# Reviewing a minibinder against a Chaetothyriales GST N-terminal domain-containing protein

The surface covered by the binder was a largely hydrophobic stretch of helix and loop, with an exposed tryptophan, a pair of phenylalanines and a few polar and basic side chains. It belonged to a GST N-terminal domain-containing protein from Chaetothyriales. The binder, a 63-residue minibinder, lay against it with its second and third helices.

Target sequence: MAEETIFIVYSNSTTLWGQLAYGIRRMSATVAGTPCPALELTHGGLGSSERPEWARAKKEIPVDLKQQHFDEIPSDLKHYIEVNKYEFPCVVGRTTDGRFHMLFADSELPDFVHNPAKFVNTLRKRAVDAGMTWK

Starting binder: PDYEPILARLTEKAEKAETREEKFALFLEMDRVHFKIMSSGKYSPADKKRVDEELVAIFKLIV

The two are predicted to dock like this:
């Protein structure tokens, strides 16, 4: 039996190259784009610490939450993403039966960058629909 | 390892790149190589560290 978990998976790696490449891509992004909307949602564009708005919003998430880079995720989650051809960043839920459920695809995340509260409200609905207890 | 020829080719391209457009295209290619290797299960942590360090070194040639 697995612990119910929500994974926010970032598209950049934790490595030196990954940090460098994130900065370069972010500097070249258009107003509508960002190299990782998940990282913008949780950390914003100006610093390396979590946004205050995100810190407040995530207090409303009662499910275990992992905010991980693509090179840090557990192998079973990595396999799930790879087999299904999903892209990063993404948000994935794990139910107690150990199954993974895609909650937010990469293409959806830009809509939430400026509204962490809306993200958490939508996350709750999708997690419950996927069979999580949200407790 | 199978990534050594890839790194050698990227180095050659970095030495020849002249325009901003050529350098940015090469950066994007290097980032794709990095992602492919880092996301693969067949490389050891040491190999991944080696590739990461080599890509940073190659990038210094086009800065």
């Amino acid at each position: 039996m697995a612990e119910e978990t929500i994974f926010i998976v970032y598209s950049n790696s934790t490595t030196l190259w990954g940090q460098l490449a994130y900065g370069i891509r972010r500097m070249s992004a258009t107003v509508a784009g960002t190299p990782c909307p998940a990282l913008e949602l949780t950390h914003g564009g100006l610093g390396s610490s979590e946004r205050p708005e995100w810190a407040r919003a995530k207090k409303e998430i009662p499910v275990d939450l992992k905010q991980q880079h693509f090179d840090e995720i557990p192998s079973d989650l990595k396999h799930y993403i790879e087999v299904n051809k999903y892209e990063f960043p993404c948000v994935v839920g794990r139910t107690t039966d150990g199954r993974f459920h895609m909650l937010f695809a990469d293409s959806e995340l830009p809509d939430f960058v400026h509204n962490p509260a809306k993200f958490v409200n939508t996350l709750r609905k999708r997690a419950v629909d996927a069979g999580m207890t949200w407790k | 390892p199978d990534y050594e020829p890839i790194l050698a080719r990227l180095t050659e391209k970095a030495e020849k790149a002249e325009t901003r457009e050529e350098k940015f295209a090469l950066f994007l290619e290097m980032d794709r190589v990095h992602f492919k290797i880092m996301s693969s299960g067949k490389y050891s942590p040491a190999d991944k560290k080696r590739v990461d360090e080599e890509l940073v070194a190659i990038f210094k040639l086009i800065v």

Each step made one or two replacements in the parent sequence, meaning the best design up to that point, and was judged against it. All structures and binding outcomes described here were predicted by computation, and none was measured.

## Step 1: G41D and K60G

Binder Gly41, in a loop, only grazed target Lys78, and binder Lys60 in helix 3 had no consistent contact. With both replaced, the modelled interface improved, and the pair was carried forward. Asp41 formed a salt bridge with target Lys78, while Gly60 stayed out of contact. The new charge pair was the likelier cause, although neither replacement was tested alone.

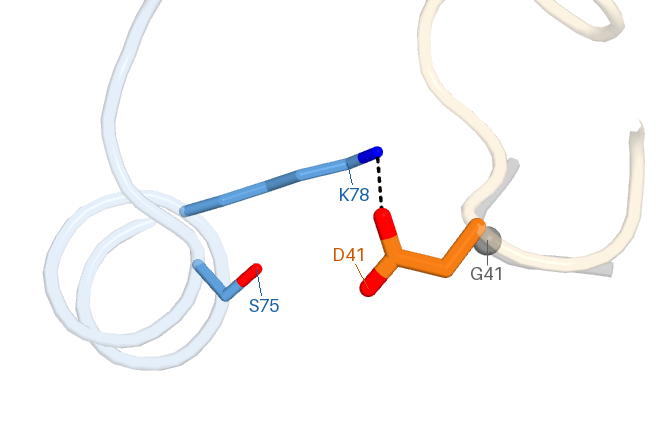
G41D beside target Ser75 and Lys78, with the old residue in gray, the new side chain in orange and target residues in blue. Each close-up shows one of several predicted models, with close polar atoms joined by dashes; the text counts only contacts that most of the models share.

## Step 2: D52Q

Binder Asp52 in helix 3 hydrogen-bonded to target Thr15 and the backbone of Leu16 and Trp17, and rested against Thr15 and Trp17. Glutamine was computed to be unfavorable and was not kept. It preserved the backbone bonds but lost the Thr15 bond and the Trp17 packing, while binder Met38 gained contact with Thr15. The longer, neutral side chain probably fitted the start of this target helix less well.

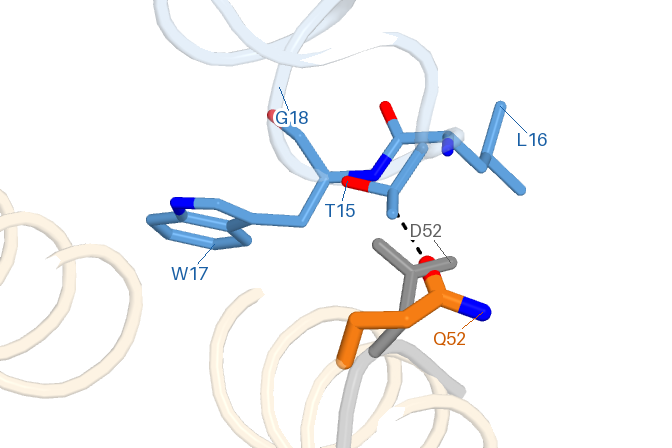
D52Q with target Thr15, Leu16, Trp17 and Gly18.

## Step 3: V56L

Binder Val56 in helix 3 lay against target Leu16 and Trp17. Leucine left the modelled interface about the same, so valine stayed. Leu56 touched the same residues, and binder Asp52 lost its bond to the Leu16 backbone. The site seemed to have room for a larger aliphatic group without rewarding it.

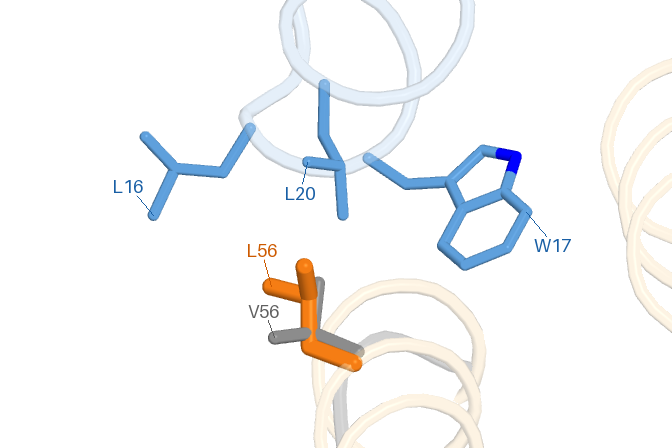
V56L with target Leu16, Trp17 and Leu20.

## Step 4: K36R

Binder Lys36 in helix 2 made no lasting contact with the target. By the model, the arginine variant was about as likely to bind, and the parent sequence stood. Arg36 found no partner either, consistent with a neutral exchange of positive side chains outside the interface.

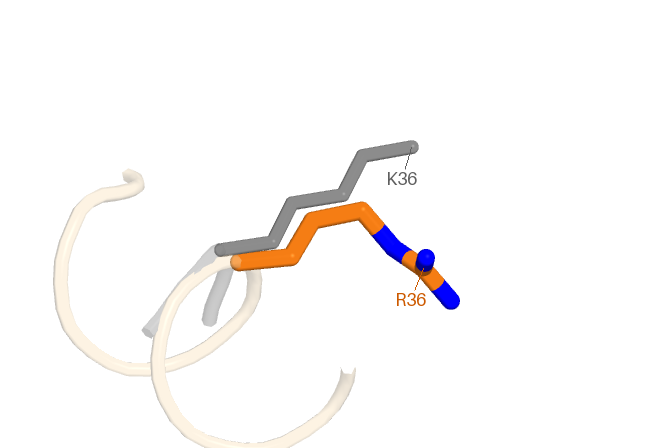
K36R, with no target residue near enough to be drawn.

## Step 5: F27I and M30V

In binder helix 2, Phe27 contacted target Trp17, Ala21, Ile24 and Arg25, and Met30 touched Trp17. The modelled interface deteriorated sharply, and the pair was dropped. The binder took a different position, with Ile27 against target Gly23, Ile24 and Met27, and Val30 just brushing target Leu16 and Leu20. Shorter, beta-branched side chains probably failed to enclose Trp17, though their separate effects were unknown.

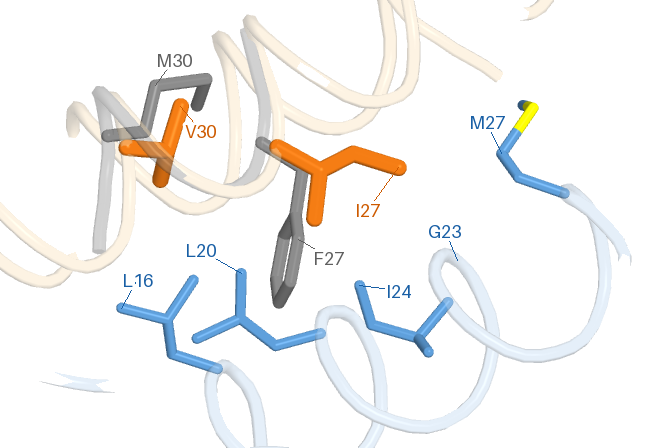
F27I and M30V with target Leu16, Leu20, Gly23, Ile24 and Met27, the old binder superimposed on the new pose.

## Step 6: D31V and D52W

Binder Asp31 in helix 2 hydrogen-bonded to target Trp17 and formed a salt bridge with Arg25, while binder Asp52 bonded to the target segment from Thr15 to Trp17. This variant was far less likely to bind, by the model, and was discarded. It could not be placed reliably on the target. Removing both carboxylates presumably cost their polar bonds, and tryptophan may also have crowded the site.

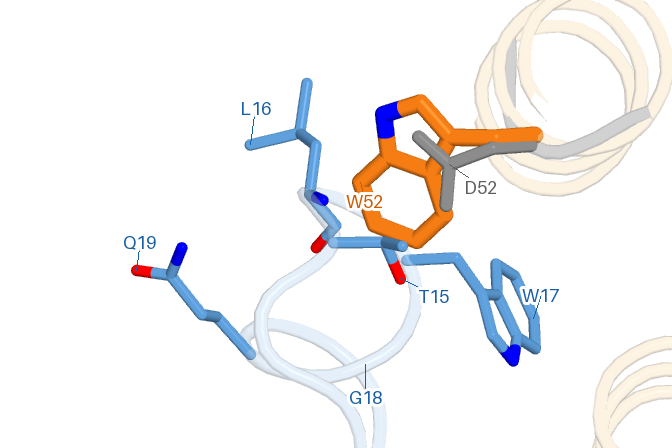
D52W overlaid on the earlier design's pose, with target Thr15, Leu16, Trp17, Gly18 and Gln19.

## Step 7: M30L and L55V

Binder Met30 and Leu55 met target Trp17 from helices 2 and 3, respectively. Their joint replacement was computed to be strongly unfavorable, so both original residues remained. No dependable binding arrangement emerged. Because both new side chains were still hydrophobic, the result suggested that shape and reach around Trp17 mattered at one or both positions.

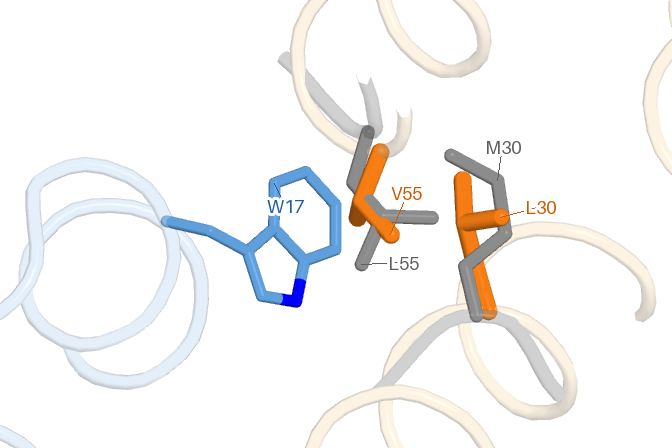
M30L and L55V around target Trp17.

## Step 8: F27D and V56L

Binder Phe27 covered the target helix from Trp17 to Arg25, and binder Val56 touched target Leu16 and Trp17. A large deterioration of the modelled interface followed, and the parent sequence was retained. The binder's position became uncertain. Since V56L alone had been neutral, the likely cause was Asp27, which put a small, charged group where an aromatic ring had covered nonpolar surface.

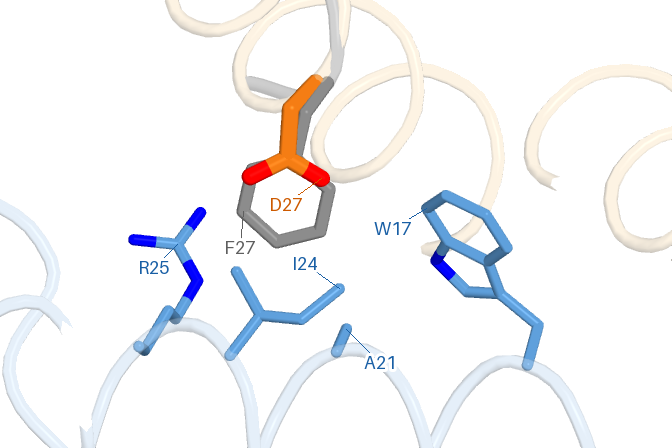
F27D overlaid on the earlier design's pose, with target Trp17, Ala21, Ile24 and Arg25.

## Step 9: S39W

Binder Ser39 in helix 2 touched target Phe70 and made a backbone hydrogen bond to Lys78. Tryptophan was computed to be favorable and entered the parent sequence. Trp39 kept those contacts, added packing against target Ile73, Lys78, Ile81, Glu82 and Phe88, and hydrogen-bonded to Glu82. The indole apparently filled a mostly hydrophobic patch beyond the reach of serine, with its ring NH available to the neighboring acid.

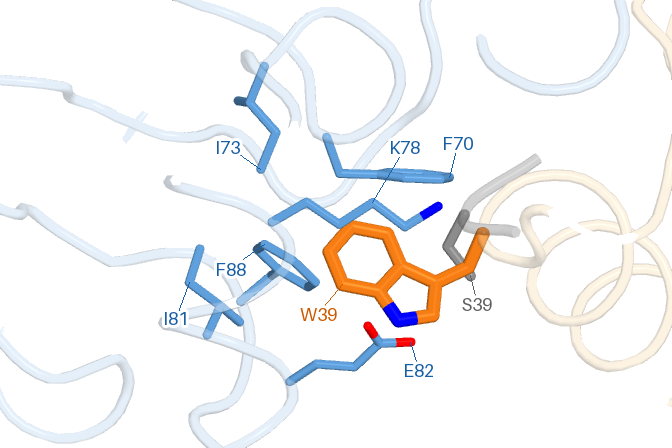
S39W with target Phe70, Ile73, Lys78, Ile81, Glu82 and Phe88.

## Step 10: D31I

Binder Asp31 linked target Trp17 and Arg25 through its hydrogen bond and salt bridge. With isoleucine there, the design was much less likely to bind, by the model, and aspartate stayed. The prediction offered no trustworthy complex. This single replacement showed the sensitivity of position 31, probably because a nonpolar side chain could supply neither interaction.

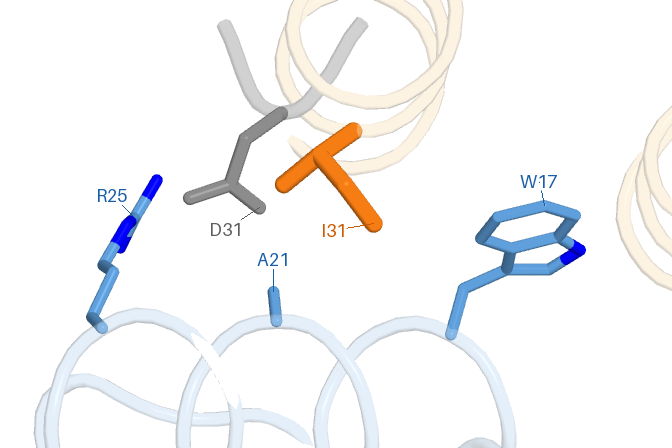
D31I with target Trp17, Ala21 and Arg25.

## Step 11: E12R

Binder Glu12 sat in helix 1 without a regular target partner. Reversing its charge was computed to be roughly neutral, and the replacement was not adopted. Arg12 likewise made no persistent contact, which probably explained the indifference.

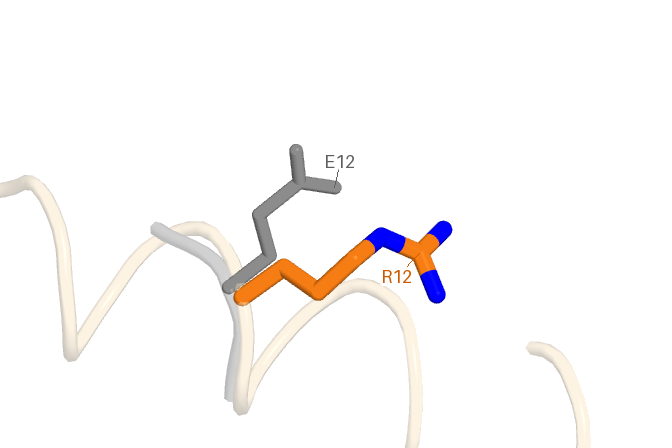
E12R, with no target residue within drawing range.

## Step 12: L55Y and F59R

In binder helix 3, Leu55 touched target Trp17, and Phe59 lay over target Trp17, Leu20 and Ile24. The modelled interface deteriorated severely, and neither replacement was kept. No well-defined placement remained from which to read contacts. Arginine may have brought charge onto a hydrophobic patch, tyrosine may have crowded Trp17, or both.

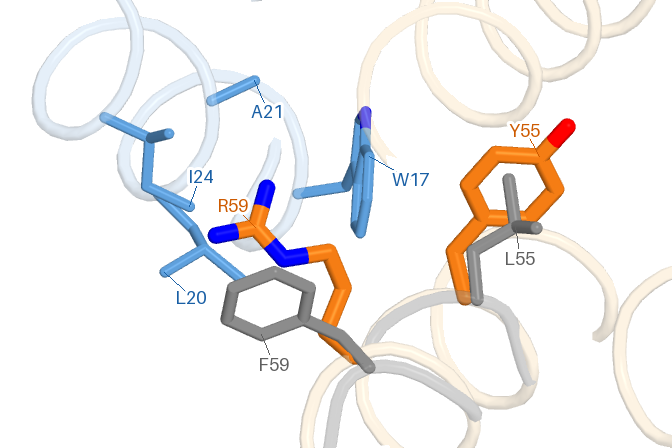
L55Y and F59R overlaid on the earlier design's pose, with target Trp17, Leu20, Ala21 and Ile24.

## Step 13: V56L and F59W

Binder Val56 and Phe59 together covered target Leu16, Trp17, Leu20 and Ile24. Enlarging both made little difference to the modelled interface, and the parent sequence stood. Leu56 and Trp59 each contacted the same residues as before. The patch appeared to accept extra hydrophobic bulk but offered it no new partners.

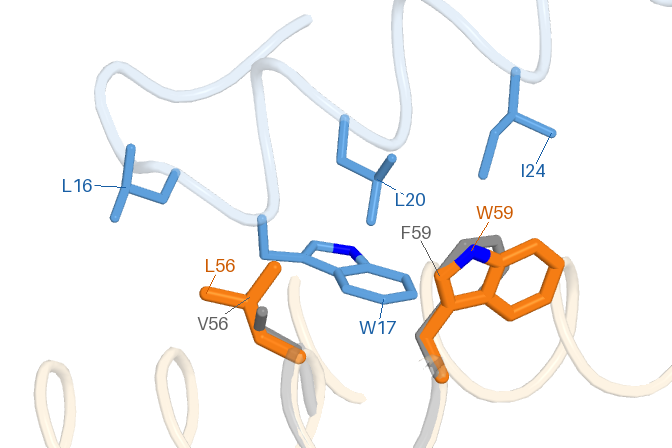
V56L and F59W with target Leu16, Trp17, Leu20 and Ile24.

## Step 14: F27L and F59K

Binder Phe27 and Phe59 both lay against target Trp17 and Ile24, among other neighbors. The model made the double variant far less likely to bind, and it was set aside. Its docking was unresolved. A lysine charge on nonpolar surface was a plausible cause, as was loss of the ring at position 27, and this step could not separate them.

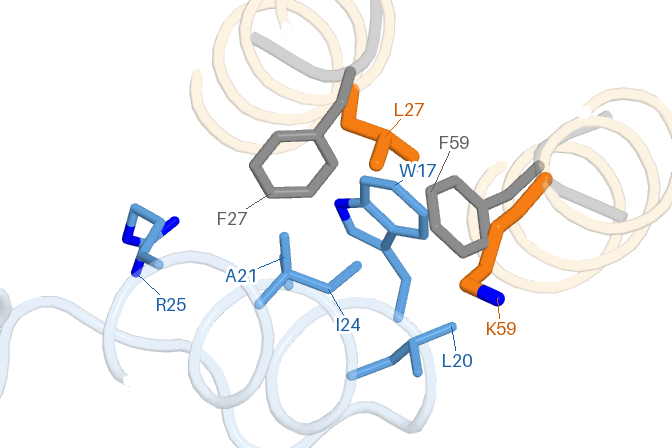
F27L and F59K with target Trp17, Leu20, Ala21, Ile24 and Arg25.

## Step 15: I6T and F59L

Binder Ile6 in helix 1 had no stable contact, whereas binder Phe59 touched target Trp17, Leu20 and Ile24. The modelled interface improved, and both replacements joined the parent sequence. Leu59 kept the same partners and Thr6 acquired none. Binder Val56 gained contact with target Leu20, while binder His34 lost its hydrogen bond to target Thr15. The smaller leucine may have let helix 3 settle more closely, but a contribution from Thr6 could not be excluded.

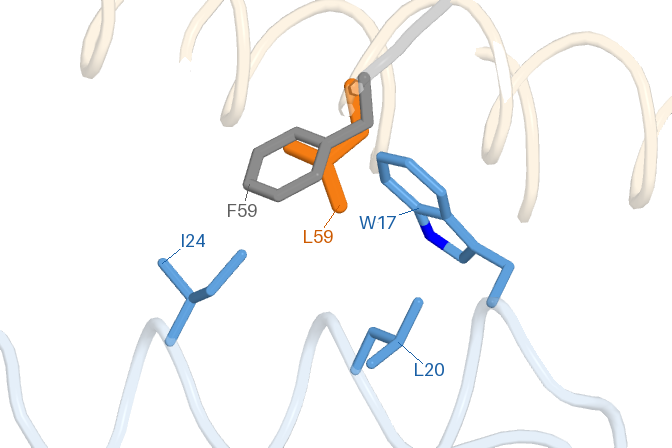
F59L with target Trp17, Leu20 and Ile24.

## Step 16: F27Y and D52N

Binder Phe27 rested on target Trp17, Ala21, Ile24 and Arg25, while binder Asp52 touched and hydrogen-bonded to target Thr15 and Trp17. The pair of replacements was computed to be highly unfavorable and was rejected.

Tyr27 kept the packing and added hydrogen bonds to target Arg25 and the Ala21 backbone, and binder His34 gained bonds to target Ser13 and Thr15. Asn52 retained its hydrogen bonds but lost the Trp17 packing. These contacts did not explain so large a decline. Losing the charge at position 52 or burying a hydroxyl at position 27 might have contributed.

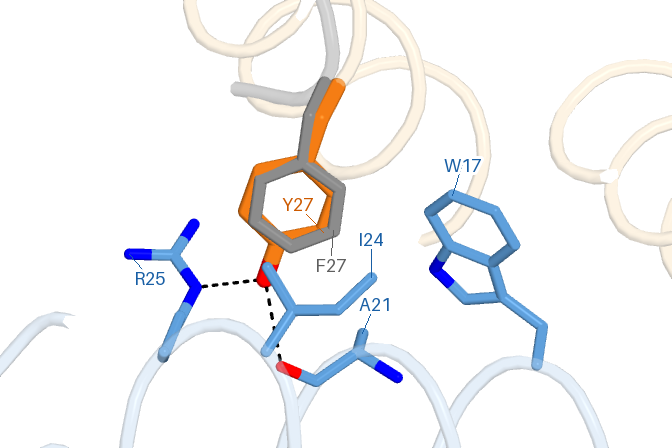
F27Y with target Trp17, Ala21, Ile24 and Arg25.

## Step 17: F35Y and D52I

Binder Phe35 in helix 2 met target Phe70 and Phe88, and binder Asp52 bonded to target Thr15 and the Trp17 backbone. The modelled interface deteriorated greatly, leaving the parent sequence in place. Tyr35 kept both aromatic partners, but Ile52 touched only Thr15 and made no hydrogen bonds. Binder His34 gained a bond to Thr15, and binder Met38 also reached it. The losses at position 52 were the likelier cause, although F35Y was never tested alone.

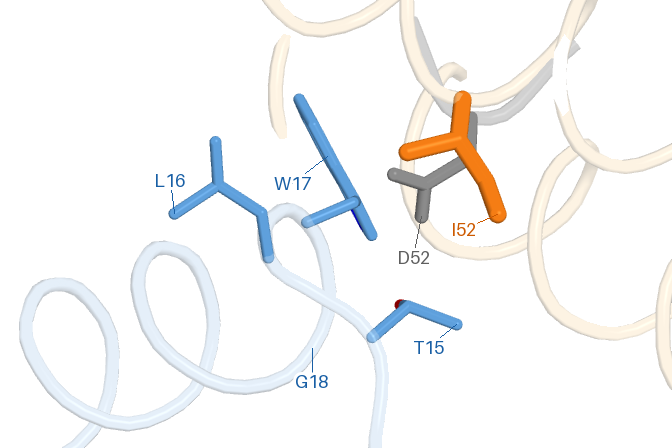
D52I with target Thr15, Leu16, Trp17 and Gly18.

## Step 18: S44T

Binder Ser44 lay in a loop with no sustained target contact. Threonine left the design about as likely to bind, by the model, and was not carried forward. Thr44 also stayed clear, so its extra methyl group apparently had nothing on the target to engage.

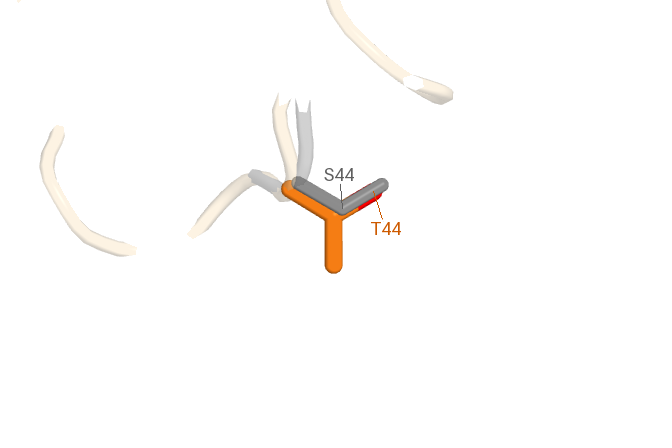
S44T, with no target residue close enough to show.

## The resulting design and what the target favored

The best design carried I6T, S39W, G41D, F59L and K60G. By the model, it was far more likely to bind than the starting binder, and its interface was predicted with confidence.

Final binder: PDYEPTLARLTEKAEKAETREEKFALFLEMDRVHFKIMWSDKYSPADKKRVDEELVAILGLIV

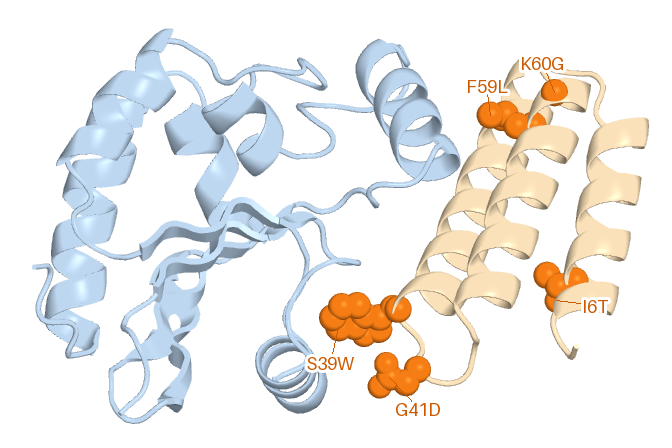
The whole final complex, with the target in pale blue, the binder in pale orange and side chains that differ from the start as orange spheres.

The predictions favored a close enclosure of target Trp17, built from binder Phe27, Met30, His34, Leu55, Val56 and Leu59 and supported by two aspartates. Binder Asp31 paired with target Trp17 and Arg25, and binder Asp52 with target Thr15 and the adjoining backbone. On the neighboring patch around target Phe70 and Phe88, the favored arrangement had binder Phe35 and Met38, a large aromatic at position 39 able to bond to target Glu82, and probably an acid at position 41 facing target Lys78.

Binder position 56 accepted valine or leucine, and position 59 accepted leucine, phenylalanine or tryptophan, whereas single replacements outside the interface changed little. The predictions argued against replacing either Asp31 or Asp52. On the evidence of paired replacements, they also disfavored positive charge at position 59, reshaping Met30 and Leu55 together, and giving up phenylalanine at position 27, even for a side chain that added hydrogen bonds.